Designing an antibody Fv against a Desertihabitans RNA methyltransferase

The surface this antibody covers on the Desertihabitans RNA methyltransferase centers on a short helix bearing glutamine and glutamate. Beside it lie a tryptophan, several loop prolines and further charged helical residues.

Target sequence: MEELEDRVRATLAGHEDVREVRMFGYRCFMVGEKLRVGVGGAGGLLVRTGPERYQEALGWPGARPALMKDRPMPGWVDVDAATLGTVEALRRWVGLSLEQ

Starting Fv: VH: DVQLQESGPSLVKPSQTLSLTCSVTGDSISKGAWSWIRKFPGNRLEYMGFVYKEDFQRYNPSLKSRISITRDTSKNQYYLDLNSVTTEDTATYYCANSNLVYWGQGTLVTVSA VL: DIVLTQSPATLSVTPGNSVSLSCRASQSVIGLLHWYQQKSHESPRLLIKYTDQRLSGIPSRFSGSGSGTDFTLSINSVETEDFGMYFCQQAMQWPPTFGGGTKLEIK

Co-folded model of the target and the binder:
């Protein structure tokens, strides 16, 4: 949680206009005008894929559909914390969120 | 508008490598991921895999080590290499963008001795 | 892999009549199910995404419904340009998979 938050923060260090907002157990990272990723209390990562990359992102290791009231939110995935152990894995997910 | 077009040989001998090119116009392939799909005789479609940046590809497990998808952003092209083909690889091959909205016209590749 | 079973394999219809095409998944795909049309000598065309969301430019006579494992593509008042193949595709689980297709043909 705090460790993953610090790792996300480090991954975004080269980007301007980064803002952090806490929302219902998430530490959310805004880049520009858009929410890109969020660190949840359970230690996973919520990732904005946008509509064009959503189907692809569901195929990335550790991804599941992000749900609201048991319904998928197309354009958003939840990533299992166990798959985020490397710098490369985290950079890839954060990078995906920034391409939108 | 985004357009994709497949090119490559229409006939390949068994045990050879099938190599295809997808040329993309109207958008940069440096954005997003780019896919290959094939359609067998009898209308069965198979999603083959995608390329996203030079160091990240994901492939259908059915194709395992036989498949390679690569790209060249300077030419705005991406490529399919399928090794050790058999007659079972005879199919129409399509390139498509990652959400499968834009497709090439397809190219029939026949694997025959 | 998630297996998608489409039925019927062939559907003969007189233009003006309505039809329904079935797609059943081997496990729940929670609405992440898309429909494509493929006419002779053409590429697949995405008609409906996420069960019931028609793409821009797709005629309103096409509609989708269903949930979980059972999905339906409906075509009201079939027109002659609608004949061809129809495929469903799931986006729930890697790898994406397609149904075997339904051929819609003139009666």
């Amino acid at each position: 949680m705090e460790e993953l938050e610090d790792r996300v923060r480090a991954t975004l260090a080269g980007h301007e206009d980064v803002r952090e907002v806490r929302m219902f157990g998430y530490r959310c990272f805004m880049v520009g005008e858009k929410l890109r990723v969020g660190v949840g209390g359970a230690g996973g990562l919520l990732v904005r894929t946008g509509p064009e990359r959503y189907q692809e992102a569901l195929g990335w290791p550790g991804a599941r559909p992000a749900l609201m009231k048991d319904r998928p939110m197309p354009g958003w995935v939840d990533v299992d914390a166990a798959t985020l152990g490397t710098v490369e894995a985290l950079r890839r997910w954060v990078g995906l969120s920034l391409e939108q | 508008d985004v357009q994709l077009q497949e090119s490559g040989p229409s006939l390949v001998k068994p045990s050879q490598t099938l190599s295809l090119t997808c040329s993309v116009t109207g958008d940069s392939i440096s954005k997003g991921a780019w896919s290959w799909i094939r359609k067998f005789p009898g209308n069965r479609l198979e999603y083959m895999g995608f390329v996203y940046k030079e160091d990240f590809q994901r492939y259908n497990p059915s194709l395992k080590s036989r498949i390679s998808i690569t790209r060249d952003t300077s030419k705005n092209q991406y490529y399919l290499d399928l090794n050790s083909v058999t007659t079972e690889d005879t199919a129409t091959y399509y390139c498509a963008n990652s959400n499968l909205v834009y497709w090439g016209q397809g190219t029939l590749v026949t694997v025959s001795a | 892999d998630i297996v998608l079973t489409q039925s019927p394999a062939t559907l003969s219809v007189t233009p003006g009549n309505s039809v329904s095409l079935s797609c059943r998944a081997s496990q729940s795909v929670i609405g992440l199910l898309h429909w494509y049309q493929q006419k002779s000598h053409e590429s697949p065309r995405l008609l409906i995404k996420y069960t019931d969301q028609r793409l821009s430019g797709i005629p309103s006579r096409f509609s989708g419904s269903g949930s979980g494992t059972d999905f339906t593509l409906s075509i009201n008042s079939v027109e002659t340009e609608d004949f061809g193949m129809y495929f469903c595709q799931q986006a729930m689980q890697w790898p994406p998979t397609f149904g075997g297709g339904t051929k819609l043909e003139i009666k």

Every structure and every shift in binding described here comes from computation, not experiment. Numbering is sequential along each chain. Binder residues carry VH or VL, and unmarked residues belong to the target. Each candidate is made from, and compared with, the best design so far, called the incumbent.

1. What does VH G32R do in CDR-H1? The candidate scores above the starting design and becomes the incumbent. The glycine grazes the target's Arg53 and Glu99, while the arginine grazes Arg53 and Glu56. A positive charge may suit the nearby glutamates, but such faint contacts do not explain the gain.

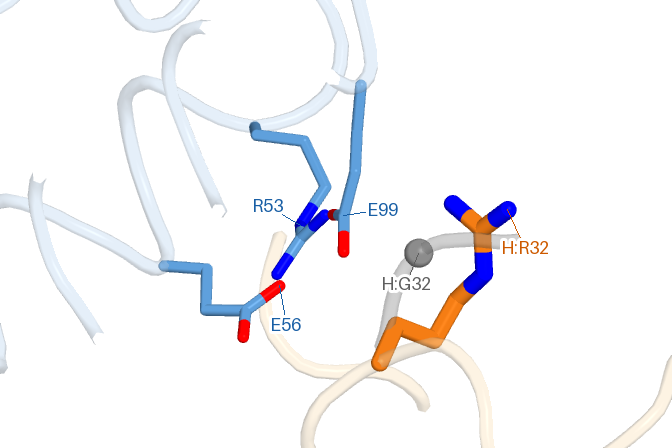
VH G32R near target Arg53, Glu56 and Glu99, with the old side chain gray, the new one orange and target residues blue. Each close-up shows one of several predicted models, with close polar atoms joined by dashes; the text goes by what most predictions agree on, which may be fewer bonds.

2. How do VH R32G, VH F56E and VL L32V fare together? They rank far lower. In the incumbent, VH Phe56 rests against Trp60, Pro61 and Arg92, and VL Leu32 against Pro65 and Pro72. The candidate cannot be placed reliably on the target, so loss of this packing is only a plausible cause.

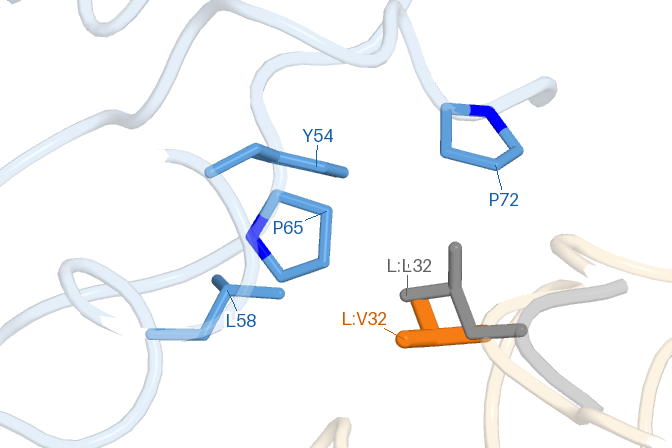
VL L32V with target Tyr54, Leu58, Pro65 and Pro72.

3. What follows from VL A91G and VL W94F in CDR-L3? This candidate is predicted to bind better, and both mutations carry forward. Where the alanine only brushes Gln55 and Leu58, VL Gly91 hydrogen-bonds to Gln55 through its backbone. VL Phe94 covers Gly59 as the tryptophan does. Smaller side chains may let the Fv settle closer, since VH Arg32 also gains packing against Arg53 and VH Ser98 a hydrogen bond to Glu56.

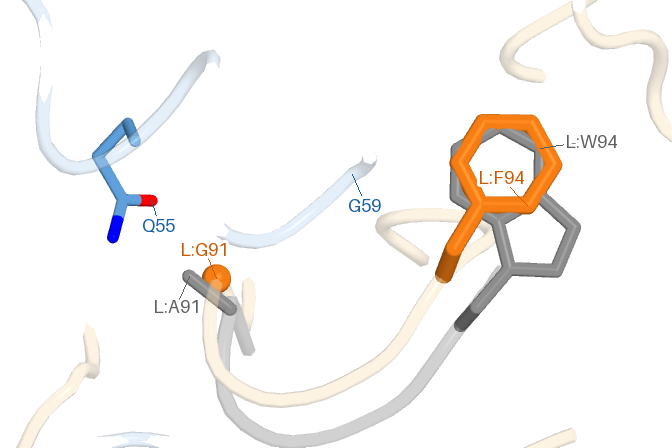
VL A91G and VL W94F with target Gln55 and Gly59.

4. What about VH Y52F, VH F56E and VL I30A? The trio scores far below the incumbent. The ring at VH 52 shifts from Trp60 to Arg53 and Glu56. VH Glu56 keeps Trp60 but gives up Pro61 and Arg92, and VL Ala30 loses the isoleucine's close fit against Pro65 and Pro72. Reduced nonpolar contact probably matters, though no single mutation can be blamed.

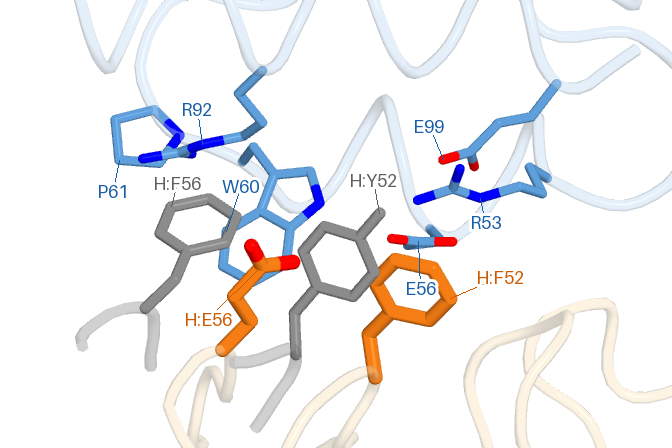
VH Y52F and VH F56E among target Arg53, Glu56, Trp60, Pro61, Arg92 and Glu99.

5. Where does a candidate with VH D55S, VL I30N and VL Q89V rank? It ranks lower. VH Ser55 sheds the aspartate's repulsion with Glu88, but also its salt bridge to Arg92. Polar VL Asn30 holds Pro72 without Pro65, and VL Val89 loses a faint contact with Gln55. The losses seem to outweigh the relief.

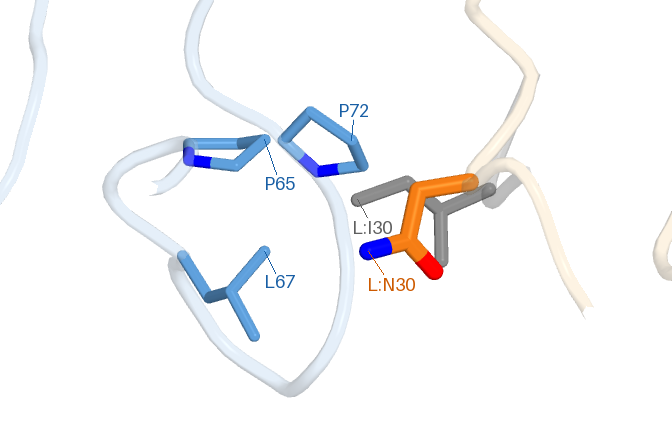
VL I30N with target Pro65, Leu67 and Pro72.

6. What happens with VH A33G, VH E54D and VH V101T? The candidate ranks higher and becomes the incumbent. VH Gly33 keeps the backbone hydrogen bond to Glu56 without the alanine's packing, while the other two positions have no lasting target contact before or after. The gain may be indirect: VH Lys53 forms a salt bridge with Glu99, and VH Asn99 gains hydrogen bonds to the backbone of Glu52 and Gln55.

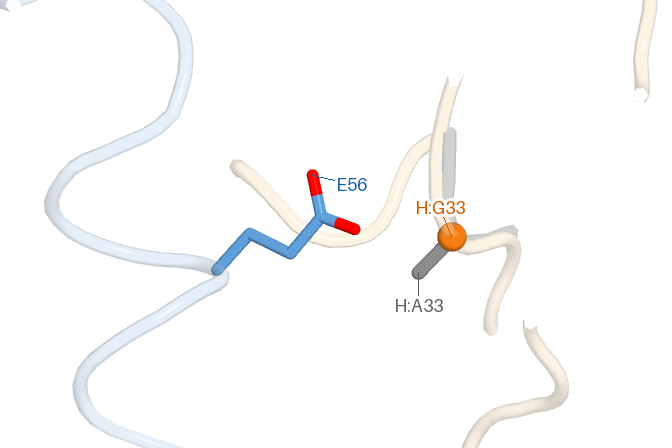
VH A33G beside target Glu56.

7. How does pairing VH F50L with VL I30V turn out? Predicted binding is far worse. VH Phe50 lies against Trp60, whereas the leucine merely skims Glu56. The shorter VL Val30 loses Pro65 and hardly reaches Pro72. Both replacements are hydrophobic, which suggests that size and shape matter too.

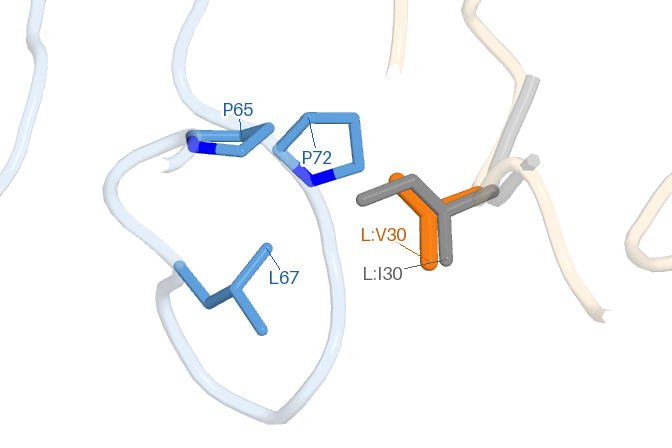
VL I30V with target Pro65, Leu67 and Pro72.

8. What comes of VH F56V, VH S98N and VL F94N? Together they score far below the incumbent. VH Val56 abandons Trp60, Pro61 and Arg92, VH Asn98 loses the serine's contact with Glu56, and VL Asn94 only grazes Gly59. New salt bridges elsewhere apparently cannot make up for two missing aromatic rings and lost CDR-H1 backbone hydrogen bonds.

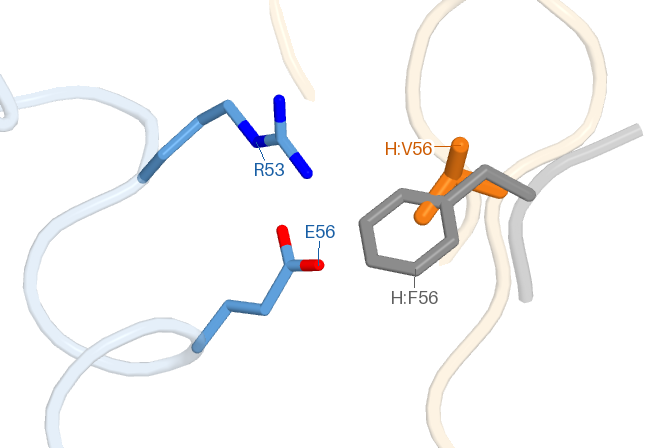
VH F56V near target Arg53 and Glu56, with the old binder laid onto the new pose.

9. And VH F56I with VL F94S? This pair ranks far lower. The isoleucine retains Trp60 and Arg92 but misses Pro61, while the serine offers Gly59 little of the ring's cover. Hydrogen bonds from VH Asn99 and VL His34 to the central helix also disappear, suggesting that the disturbance spreads.

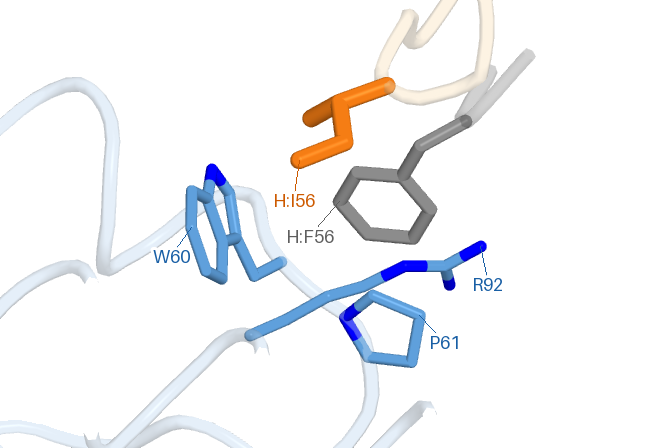
VH F56I with target Trp60, Pro61 and Arg92.

10. What is the effect of VH N99H and VL L32V? The candidate is predicted to bind far worse. In CDR-H3, the histidine keeps the asparagine's hydrogen bonds to the target backbone and touches more of the stretch from Glu52 to Glu56. VL Val32 trades Pro65 and Pro72 for Leu58. Either the lost proline contacts or the histidine's bulk could be responsible.

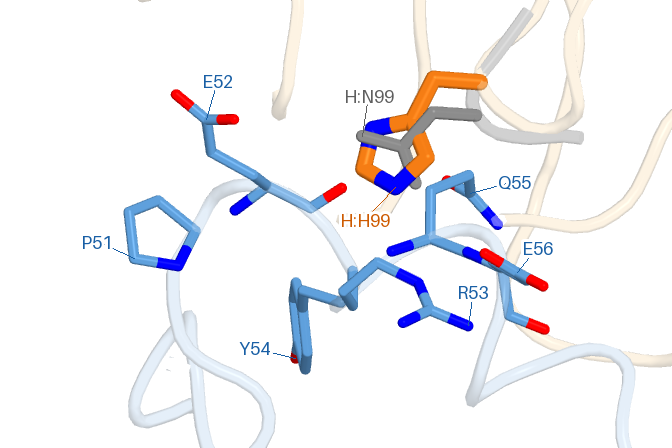
VH N99H along target Pro51 through Glu56.

11. How do VH R32N and VH G33E compare with the incumbent? They score below it. The asparagine loosens the arginine's contact with Arg53. VH Glu33 keeps the backbone bond to Glu56 and adds a hydrogen bond to Trp60, but brings its negative charge close to that of Glu56. This repulsion, along with hydrogen bonds lost by VH Asn99, may explain the drop.

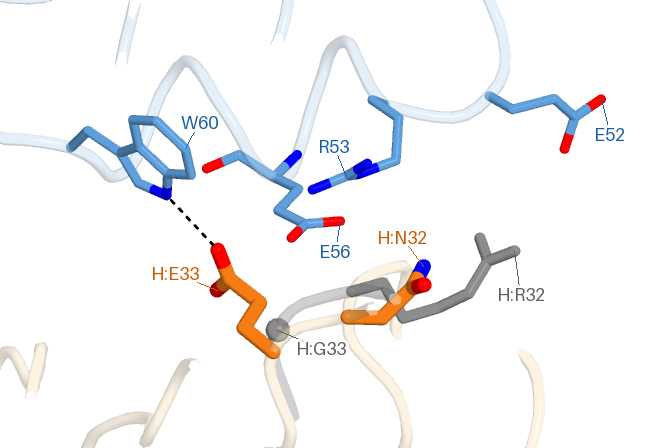
VH G33E and VH R32N with target Glu52, Arg53, Glu56 and Trp60.

12. What do VH F50N, VH S98K and VL H34E produce? The result ranks far lower. The mutations replace residues that meet Trp60, Glu56 and Gln55, respectively, including a histidine that hydrogen-bonds to Gln55. With no trustworthy model of the new complex, their separate effects are unknown.

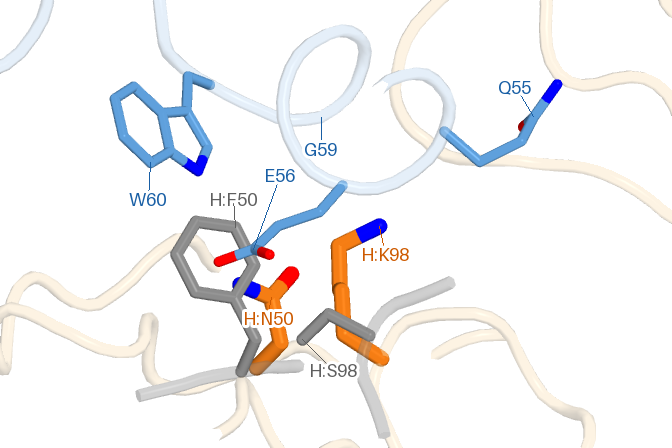
VH S98K and VH F50N with target Gln55, Glu56, Gly59 and Trp60.

13. Where do VH R32G, VH G33E and VH Y52W lead? The candidate scores far below the incumbent. VH Tyr52 hydrogen-bonds to Arg53 and Glu99 while leaning on Trp60 and Arg92. Tryptophan is larger and lacks the hydroxyl, and VH Glu33 may again repel Glu56, but the candidate's placement is too uncertain to confirm either explanation.

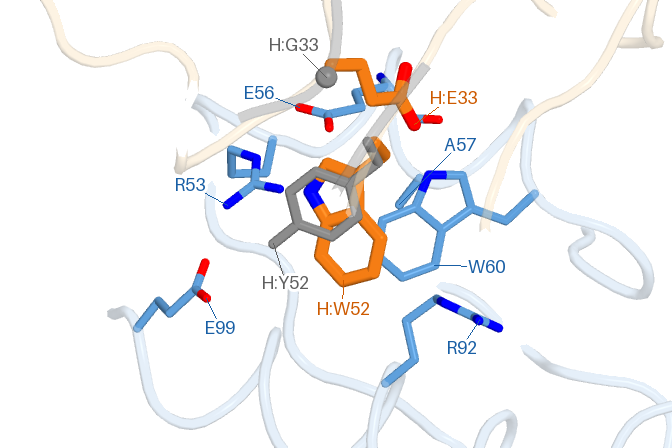
VH Y52W and VH G33E near target Arg53, Glu56, Trp60, Arg92 and Glu99, with the candidate laid onto the earlier design's pose.

14. What does VH R58W do alone? It is predicted to bind far worse. This CDR-H2 arginine hydrogen-bonds to the backbone of Gly59 and lies along Pro61. Tryptophan does neither, and VH Asn99 and VL His34 lose hydrogen bonds as well. A long, flexible donor seems to suit this spot better than a rigid ring.

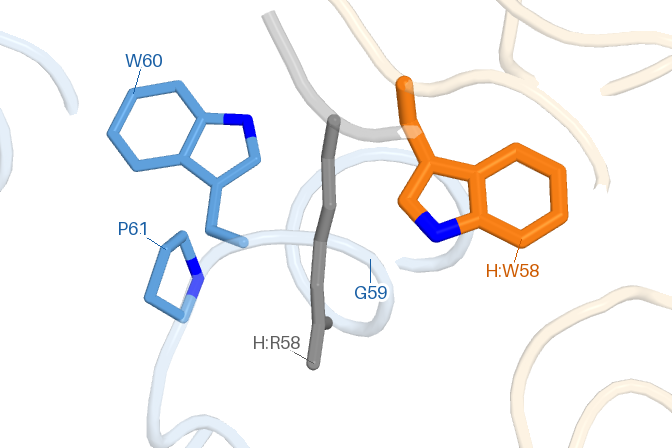
VH R58W with target Gly59, Trp60 and Pro61.

15. How does VH S98I fare? It ranks lower. Both side chains sit against Glu56, but with isoleucine the neighboring VH Asn99 loses its packing and hydrogen bond with Gln55. The branched side chain may nudge CDR-H3 out of position.

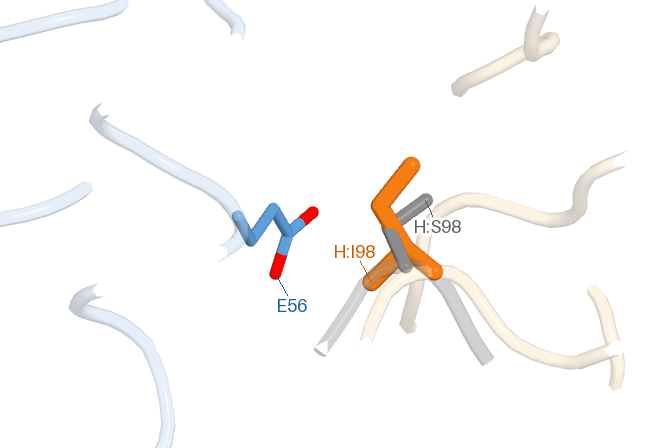
VH S98I beside target Glu56.

The best design overall is candidate 6, which scores far above the start. It carries VH G32R, A33G, E54D and V101T, together with VL A91G and W94F.

Final Fv: VH: DVQLQESGPSLVKPSQTLSLTCSVTGDSISKRGWSWIRKFPGNRLEYMGFVYKDDFQRYNPSLKSRISITRDTSKNQYYLDLNSVTTEDTATYYCANSNLTYWGQGTLVTVSA VL: DIVLTQSPATLSVTPGNSVSLSCRASQSVIGLLHWYQQKSHESPRLLIKYTDQRLSGIPSRFSGSGSGTDFTLSINSVETEDFGMYFCQQGMQFPPTFGGGTKLEIK

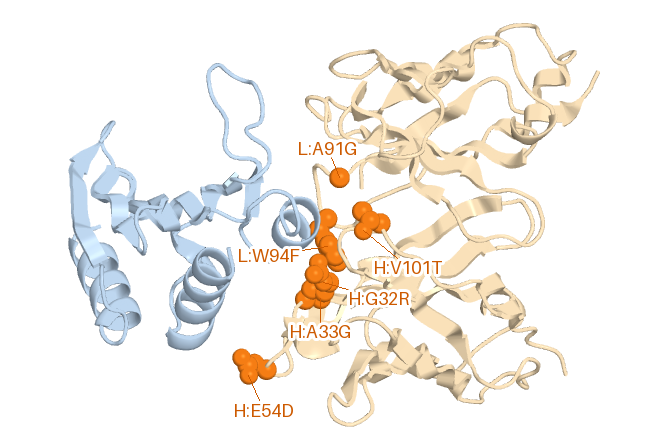
The final complex, with the target pale blue, the binder pale orange and side chains that differ from the start as orange spheres.

The predictions favor a binder that meets the central helix with small residues and hydrogen bonds. VH Gly33 and VL Gly91 offer their backbones to Glu56 and Gln55, and compact VH Ser98 sits against Glu56. VH Asn99 bonds to the target backbone, and VL His34 to Gln55.

Around that center, they favor aromatic rings: VH Phe50, VH Tyr52 and VH Phe56 around Trp60, and VL Phe94 over Gly59. Pro65 and Pro72 suit the larger aliphatic side chains of VL Ile30 and VL Leu32. Long basic residues complete the interface, with VH Arg32 against Arg53, VH Lys53 paired with Glu99 and VH Arg58 reaching the backbone of Gly59.

The predictions argue against tryptophan at VH 58 and isoleucine at VH 98, each tested alone. Less certainly, because the mutations come in groups, they also argue against an acid at VH 33 and against shrinking the aromatic and aliphatic contact residues or making them polar.